Interviewer: The target is a YbjN domain-containing protein from Actinomycetes: MTEPLCATLIERYLCTRGRRYFRGQHDGEFFFVTDAHPQRLHVHLEISPAHPEVFAIRVAPACFFPAGDRALLARFADRWNTQRRGVTAIVHNSSDPQRIGVTAYKSQWIAGPVDFSEFAVFVDRAIGASIELFGELNRVAELPQTPPLMRDAG

The starting antibody Fv, numbered sequentially along each chain, is: VH: QVQLVQSGAEVKKPGSSVKVSCKASGGTLRNSVVSWVRQAPGQGLEWMGRIIPISGKTNYAQKFQGRVTITADKSTSTAYMELSSLRSEDTAVYYCARLPPPEDGPFPGYGFDVWGQGTAVTVSS VL: DIQMTQSPSSLSASVGDRVTITCRASQSININLSWYQQKPGKAPKLLIYAAEYLESGVPSRFSGSGSGTDFTLTITSLQPEDFATYYCQQDYYYPLTFGQGTKVEIK

Modelled complex:
């Protein structure tokens, strides 16, 4: 049984996993938090309005790193990405030039109807791989605490 | 490396139609989104619409809805854009451009990484 | 439609200058912003995608930043081949829209 990629499909996934979630700016955008030792991870599930055939998953910790860690984080991301472990580690700027972020990213191009159980496995695997990524990152870098007000610029 | 090769320049009368082709060379369009973008003389870039060749699904800018038809032939790796009821304001260079789907690896590309050379269309009486 | 407004519309600069071009979206487009370079008679060339990521083969003197509504393209040391017109483009909402362009001219 297959169905189109849509917001209802994502919401059904979240409900079947018992996730408490928040909607974003548009219909295809959902956020939730998962606790993974040793840190909480924020998960963003999105079907962009201009890319209705693309489903994207972004997972990040609540905190940012000092900009001075860029070389360390870049080397970690390069090693992780070379291993092709299901999600891509992305080192990126924040609105604060003294802070940088790391996001685990995965997307799927879905040009036709999708099976719910396959969709759910895809999401579960991406979240699991993201937990592995940040678990390994935590072993090579301490995750700093970021004041909440620093996160809303952007 | 994929290249996009477009059909040649055209001169058209008002009220007629033009059909521009865009053929992939050195690859295929099956795993791409193909857009059409035009540029009037001395002006900026204007997105007209797109097609997903594998499914045939299209989306058009509302300004062109009803006048533009975008199609693709998967067997020849060629996309087409037909614009009808031409007016002098449609005088422009018409580009095709592709957006590859995201893959595992580097951050997904949301930019048009390959462009055709452009097709000049002149609409004059 | 999302209006993309570039500033400045044109600028004059010398080789070696630092150039900054801004792009403002009329509402949030997250990071769904690309930068293109276009020379006369040529198709646009992708420089930056997803606000800050450099396309393969693009010199490191180009960089992008921003999210939400405000974005910048920076050229840290302008070279002779960089005199061109630059466009930003959003791909978050249909229709996809471009900025009006910024022409970078030799002083």
């Amino acid at each position: 049984m297959t169905e189109p990629l849509c917001a209802t499909l994502i919401e059904r996934y979240l409900c079947t996993r018992g996730r408490r979630y928040f909607r974003g700016q548009h219909d295809g955008e959902f956020f939730f938090v998962t606790d993974a030792h040793p840190q909480r991870l924020h998960v963003h599930l999105e079907i962009s309005p201009a890319h209705p055939e693309v489903f994207a998953i972004r997972v990040a910790p609540a905190c940012f790193f000092p900009a001075g860690d860029r070389a360390l984080l870049a080397r970690f991301a390069d090693r992780w990405n070379t291993q092709r472990r299901g999600v891509t580690a992305i080192v990126h700027n924040s609105s604060d030039p003294q802070r940088i972020g790391v996001t685990a990213y995965k997307s799927q191009w879905i040009a036709g109807p999708v099976d719910f159980s396959e969709f759910a496995v895809f999401v579960d695997r991406a979240i699991g791989a993201s937990i592995e990524l940040f678990g390994e990152l935590n072993r090579v870098a301490e995750l700093p605490q970021t004041p909440p007000l620093m996160r809303d610029a952007g | 490396q994929v290249q996009l090769v477009q059909s040649g320049a055209e001169v058209k009368k008002p009220g007629s139609s033009v059909k521009v082709s865009c053929k992939a060379s050195g690859g295929t369009l099956r795993n791409s989104v193909v857009s059409w973008v035009r540029q009037a003389p001395g002006q900026g870039l204007e997105w007209m619409g797109r097609i997903i060749p594998i499914s045939g699904k299209t989306n058009y800018a509302q300004k062109f809805q009803g006048r533009v038809t975008i199609t693709a032939d998967k067997s020849t790796s060629t996309a087409y854009m037909e614009l009808s009821s031409l007016r002098s304001e449609d005088t422009a260079v018409y580009y095709c451009a592709r957006l590859p789907p995201p893959e595992d690896g580097p951050f997904p590309g949301y930019g048009f990484d390959v462009w055709g050379q452009g097709t000049a269309v002149t609409v004059s009486s | 439609d999302i209006q993309m407004t570039q500033s400045p519309s044109s600028l004059s600069a010398s080789v070696g200058d630092r150039v900054t071009i801004t792009c403002r979206a009329s509402q949030s487009i997250n990071i769904n912003l690309s930068w293109y370079q276009q020379k006369p008679g040529k198709a646009p060339k992708l420089l930056i995608y997803a606000a800050e990521y450099l396309e393969s083969g693009v010199p490191s003197r180009f960089s992008g930043s921003g999210s939400g509504t405000d974005f910048t393209l920076t050229i840290t040391s302008l070279q002779p081949e960089d005199f061109a017109t630059y466009y930003c483009q959003q791909d978050y909402y249909y229709p996809l829209t471009f900025g009006q362009g910024t022409k970078v001219e030799i002083k």

Designer: Every structure here, and every gain, loss or tie, is computed rather than measured.

Interviewer: Does light-chain Y92E strengthen or weaken the predicted complex?

Designer: It weakens it greatly. In CDR-L3, Y92 hydrogen-bonds to target H26 and E46 and rests against H26 and S48. The variant cannot be placed reliably. Glutamate lacks the ring and brings negative charge near target E46, and both may matter.

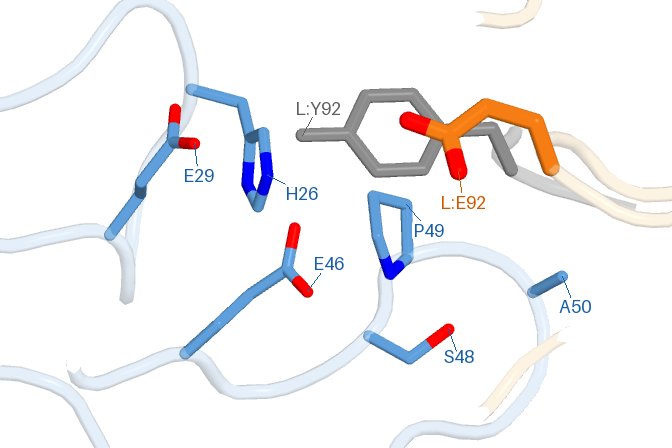
Light-chain Y92E near target H26 and E46, with old side chains gray, new ones orange and target residues blue. These views use one predicted model apiece and draw its polar contacts as dashes; the discussion ignores those that don't recur across predictions.

Interviewer: Is heavy-chain G105S + light-chain Y92N likely to hurt the interaction?

Designer: Yes, the predicted loss is large, again with no dependable pose. Asparagine is neutral but still removes the ring. G105, in CDR-H3, bonds to target T88 through its backbone, so either substitution could be responsible.

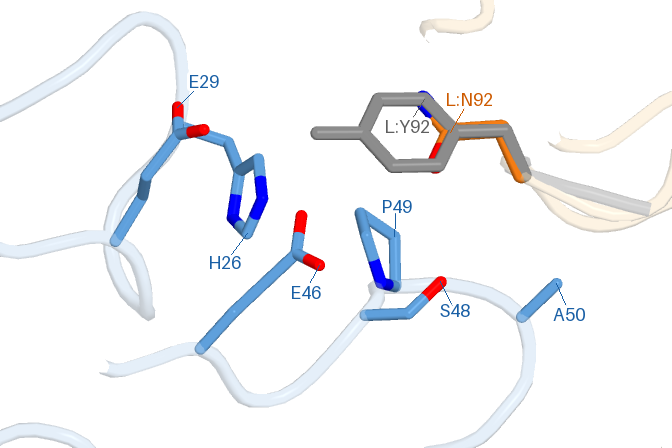
Light-chain Y92N, overlaid on the earlier pose, near target H26 and E46.

Interviewer: How would heavy-chain L99I change the interaction?

Designer: It is predicted to strengthen it, and becomes the template. Both side chains only graze target H51 from CDR-H3, so the contacts don't explain the gain.

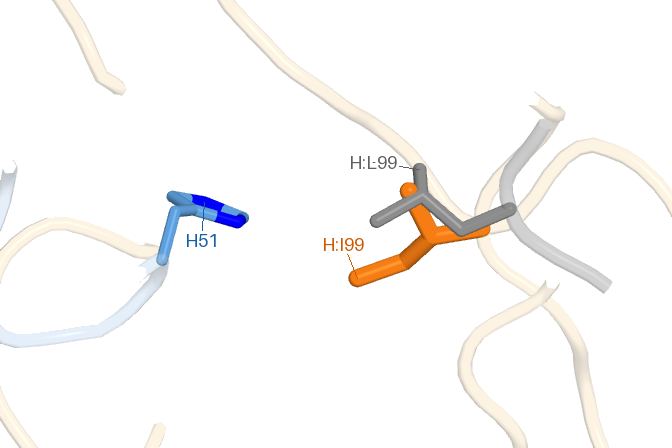
Heavy-chain L99I beside target H51.

Interviewer: Can I make light-chain Y93F + Y94R without losing binding?

Designer: Yes, predicted binding holds about steady, and the template stays. In CDR-L3, F93 keeps target P49 and adds Q25, while R94 hydrogen-bonds to the backbone of target P49 instead of A50. Heavy-chain R50 gains a salt bridge to target E53, but light-chain D91 loses target H51, perhaps cancelling the gains.

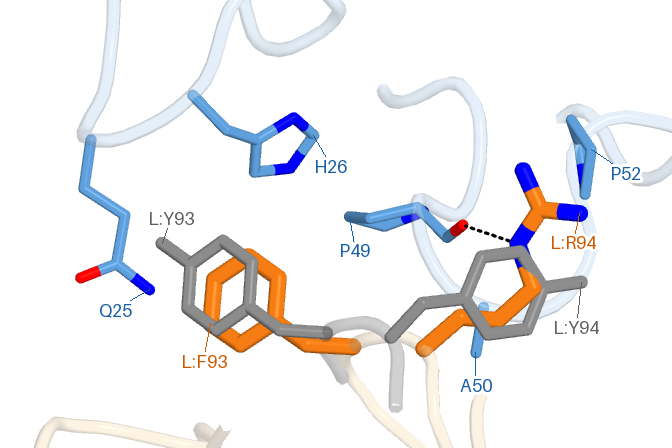
Light-chain Y93F + Y94R near target Q25, P49, A50 and P52.

Interviewer: For heavy-chain P101M + light-chain Y94L, which way does binding move?

Designer: Upward in the prediction, and both enter the template. In CDR-H3, P101 has no steady contact, whereas the long, flexible methionine reaches target H51, V54 and W109. L94 stays against target A50, and heavy-chain R50 takes over the hydrogen bond to that backbone. Added hydrophobic packing is a plausible cause, though this step isolates neither substitution.

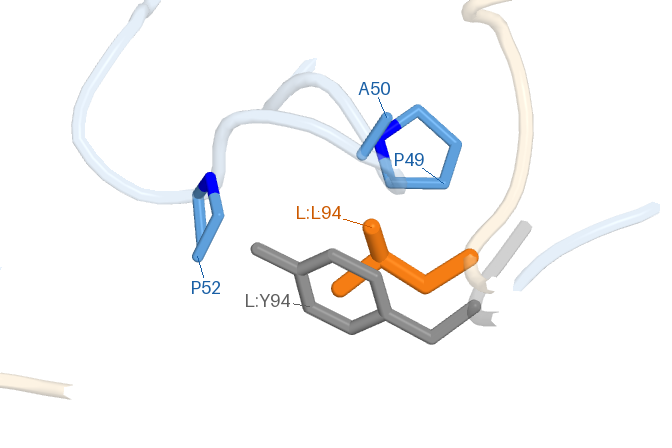
Light-chain Y94L near target P49, A50 and P52.

Interviewer: Does heavy-chain I52N + K57T make a weaker binder?

Designer: Yes, a weaker one is predicted. In CDR-H2, N52 turns a packing contact with target E53 into a hydrogen bond and touches W109, but T57 forfeits lysine's salt bridge to E53. Heavy-chain P106 also loses target V54 and Y105. Neither substitution is kept.

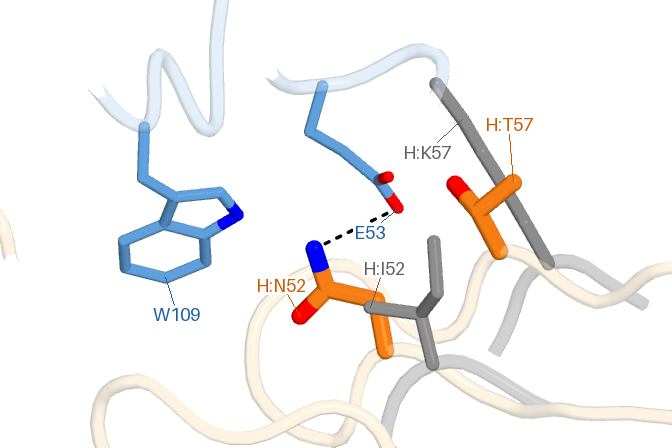
Heavy-chain I52N + K57T near target E53 and W109.

Interviewer: Does heavy-chain M101V + G105D strengthen or weaken the complex?

Designer: It weakens the modelled complex. The shorter valine keeps target W109 but misses H51 and V54. D105, like the glycine, only skims the target, and neighbouring P106 loses target V54 and Y105. Lost reach or a disturbed CDR-H3 could explain it.

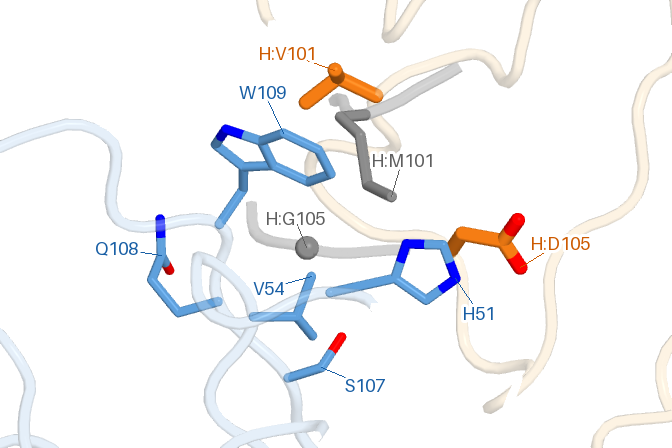
Heavy-chain M101V + G105D near target H51, V54, S107 and W109.

Interviewer: Is heavy-chain R30S + I52N + light-chain Y53F likely to hurt?

Designer: No, it should help, according to the prediction, and all three join the template. R30S, in CDR-H1, gives up only a faint contact with target W109. N52 again bonds to target E53 and meets W109, now with K57 retained. In CDR-L2, Y53F trades a hydrogen bond to target V91's backbone for contact with I90, a natural partner for a nonpolar ring. The credit cannot be divided.

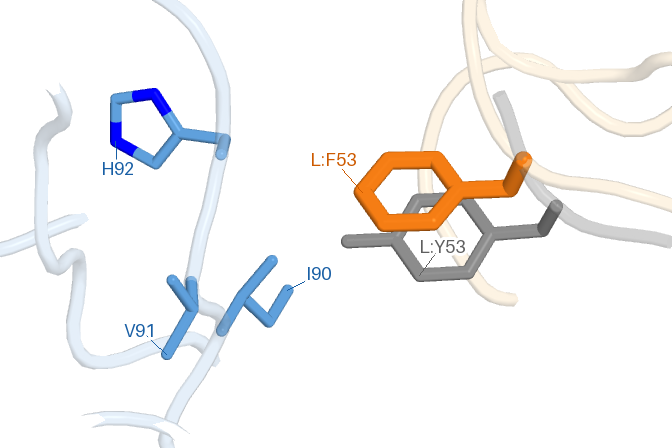
Light-chain Y53F near target I90, V91 and H92.

Interviewer: How would heavy-chain M101L + light-chain D91H change the interaction?

Designer: It would weaken it sharply in the model, leaving no trustworthy pose. Both original residues engage target H51, M101 by packing and D91, in CDR-L3, by a hydrogen bond. Branched leucine may fit poorly, or histidine may fail to replace the carboxylate.

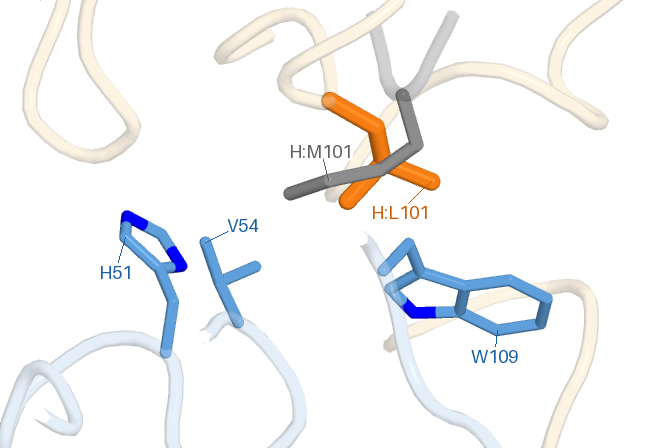
Heavy-chain M101L near target H51, V54 and W109.

Interviewer: Can I make light-chain Y93D + L96F without losing binding?

Designer: No, predicted binding drops steeply, and the pose becomes uncertain. Y93 lies against target P49, a ring-on-ring contact aspartate cannot supply. Phenylalanine also adds bulk to CDR-L3, where L96 just brushes target A50. Either could contribute.

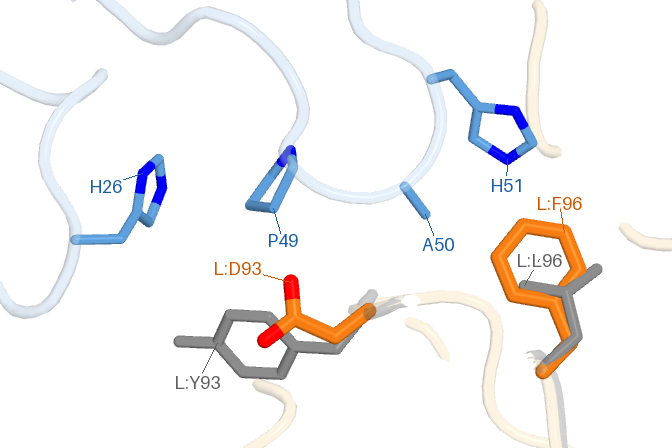
Light-chain Y93D + L96F, overlaid on the earlier pose, near target P49 and A50.

Interviewer: For heavy-chain K57T alone, which way does binding move?

Designer: Neither way appreciably, as computed, so the template keeps K57. Here lysine and threonine both make only marginal contact with target E53, and heavy-chain R50 gains a salt bridge to it. The earlier loss with I52N + K57T may therefore depend on that template, where K57 held a salt bridge.

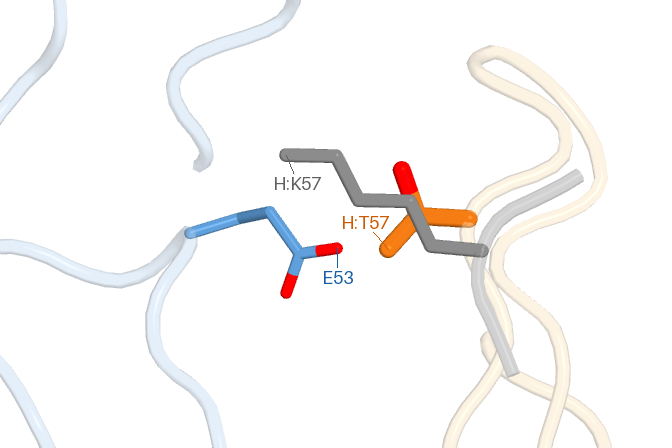
Heavy-chain K57T beside target E53.

Interviewer: Does heavy-chain P106F + F107I make a weaker binder?

Designer: Yes, the prediction is weaker. In CDR-H3, P106 touches target V54 and makes backbone hydrogen bonds to Y105 and S107. F106 leans on the latter residues without those bonds, and I107 loses phenylalanine's contact with target I90. A new salt bridge from heavy-chain D104 to target K106 apparently cannot compensate.

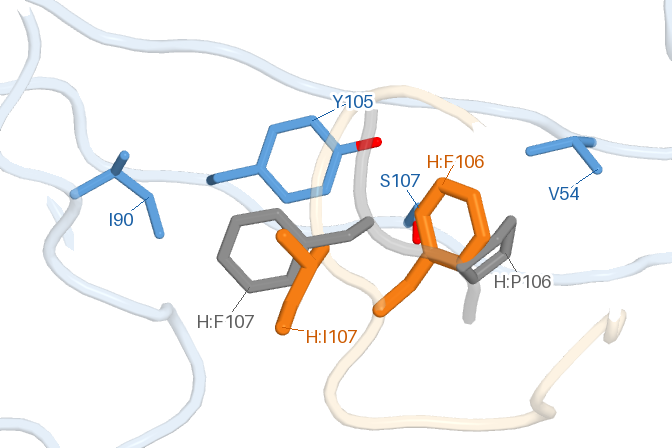
Heavy-chain P106F + F107I near target V54, I90, Y105 and S107.

Interviewer: Does heavy-chain S55H strengthen or weaken the complex?

Designer: It weakens the predicted complex. Histidine packs and hydrogen-bonds with target E53, which serine hardly reaches from CDR-H2. But CDR-H3 changes partners: its E103 and G105 form backbone bonds with target W109 and S107, while P106 loses V54, Y105 and S107. That exchange may outweigh the local gain.

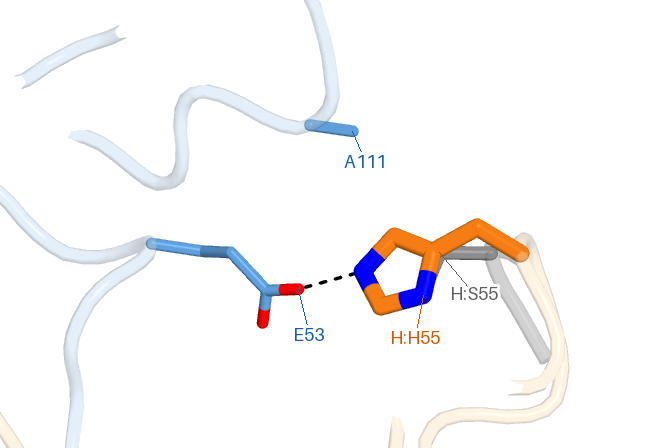
Heavy-chain S55H near target E53 and A111.

Interviewer: Is light-chain Y93I + L96F likely to hurt?

Designer: Yes, it likely does, by the prediction. F96 settles against target A50, but I93 loses P49, and light-chain Y92 loses its hydrogen bonds to target H26 and E46. A ring at 93 may support its neighbour, although L96F accompanies both nonaromatic replacements and could be the cause.

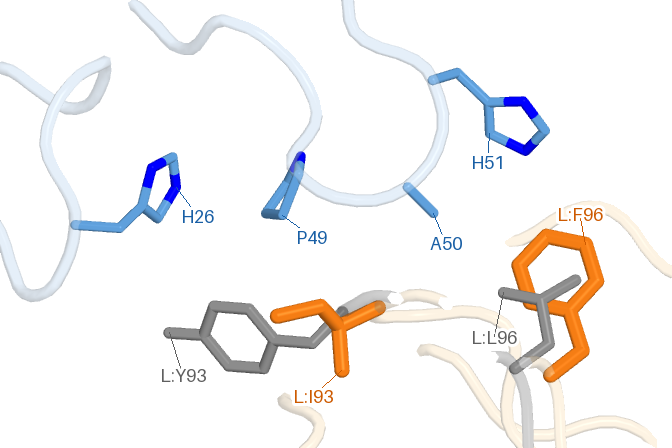
Light-chain Y93I + L96F near target H26, P49 and A50.

Interviewer: How would heavy-chain D104Y + P106V + light-chain D91N change the interaction?

Designer: It would weaken it greatly in the model, with no reliable placement. D104 only skirts target K106 and S107, but P106 bonds to that strand and D91 to target H51. Losing proline's rigidity or aspartate's charge could matter, as could tyrosine's bulk.

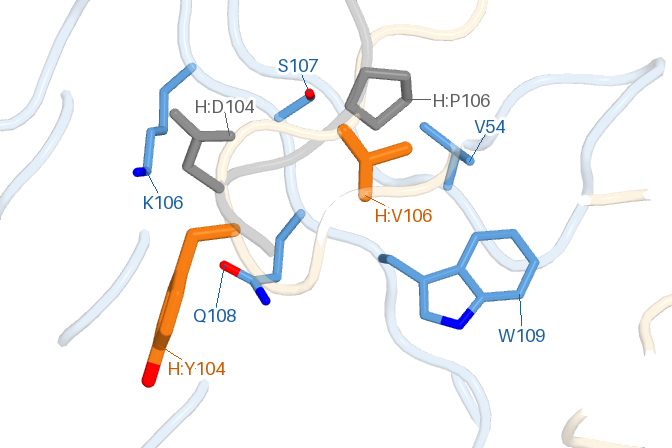
Heavy-chain P106V + D104Y, overlaid on the earlier pose, near target V54, K106 and S107.

Interviewer: Can I make light-chain Y92D without losing binding?

Designer: No, predicted binding falls. Tyrosine's bonds to target H26, E46 and A50 vanish, and the short aspartate merely grazes target S48, P49 and A50. Since glutamate and asparagine also appear in losing variants, the missing ring and hydroxyl are the likeliest common cause.

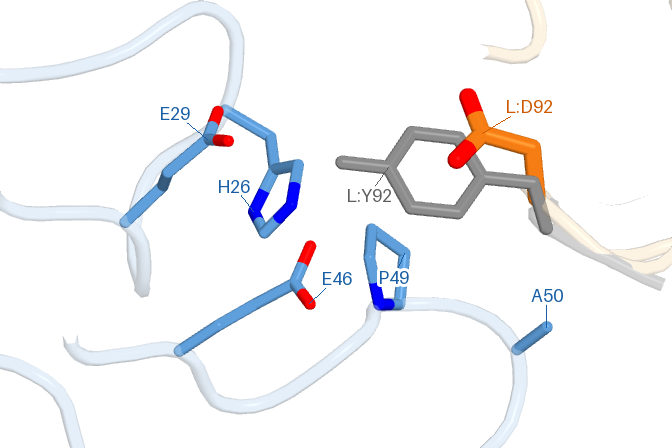
Light-chain Y92D near target H26, E46, P49 and A50.

Interviewer: For heavy-chain F107H + light-chain F53M, which way does binding move?

Designer: Downward, as predicted. Both phenylalanines press against target I90. The more polar H107 scarcely reaches it, M53 makes no steady contact, and heavy-chain P106 loses its hold too. This patch seems to prefer nonpolar rings, though the substitutions are not separated.

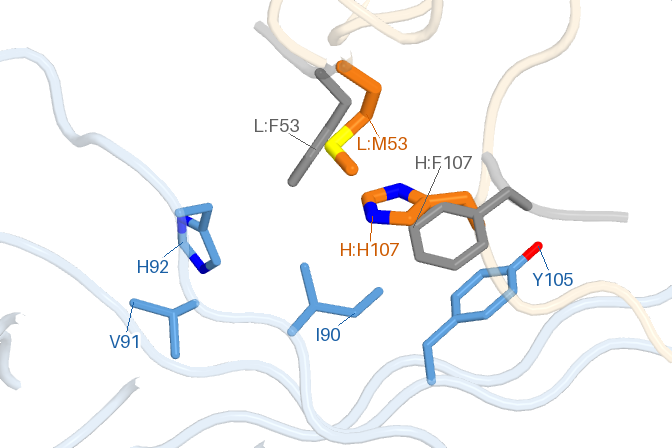
Heavy-chain F107H + light-chain F53M near target I90 and Y105.

Interviewer: Which design comes out best overall?

Designer: The template carrying heavy-chain R30S + I52N + L99I + P101M and light-chain Y53F + Y94L. Its modelled interface is confident, and it is predicted to bind far better than the start.

Its sequence is: VH: QVQLVQSGAEVKKPGSSVKVSCKASGGTLSNSVVSWVRQAPGQGLEWMGRINPISGKTNYAQKFQGRVTITADKSTSTAYMELSSLRSEDTAVYYCARIPMPEDGPFPGYGFDVWGQGTAVTVSS VL: DIQMTQSPSSLSASVGDRVTITCRASQSININLSWYQQKPGKAPKLLIYAAEFLESGVPSRFSGSGSGTDFTLTITSLQPEDFATYYCQQDYYLPLTFGQGTKVEIK

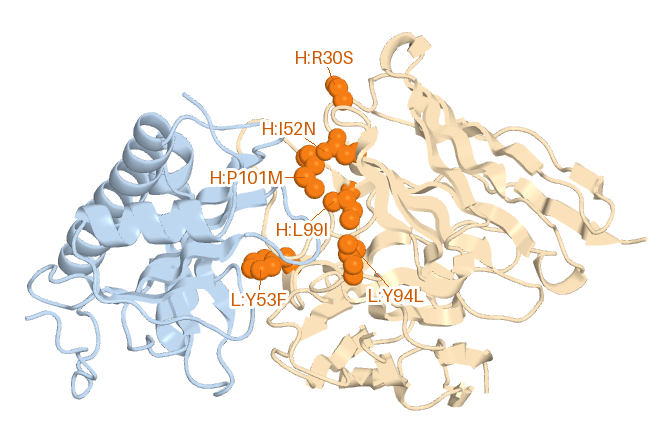
The whole final complex, with the target pale blue, the binder pale orange and side chains differing from the start as orange spheres.

Interviewer: What does this target want from a binder?

Designer: The predictions favor light-chain Y92 reaching target H26 and E46, an aromatic light-chain 93 against P49, and light-chain D91 bonding to H51. They favor a long hydrophobic residue, heavy-chain M101, across target H51, V54 and W109, with heavy-chain P106 held against the Y105 to S107 strand. Heavy-chain F107 and light-chain F53 cover target I90, and heavy-chain N52 offers E53 a polar partner. Light-chain E52 bonds to target N93, though no step tests it. Several of these preferences rest on combined substitutions.

The predictions argue against swapping those rings for small polar or acidic residues, and against buying a new contact at the cost of heavy-chain P106's backbone bonds.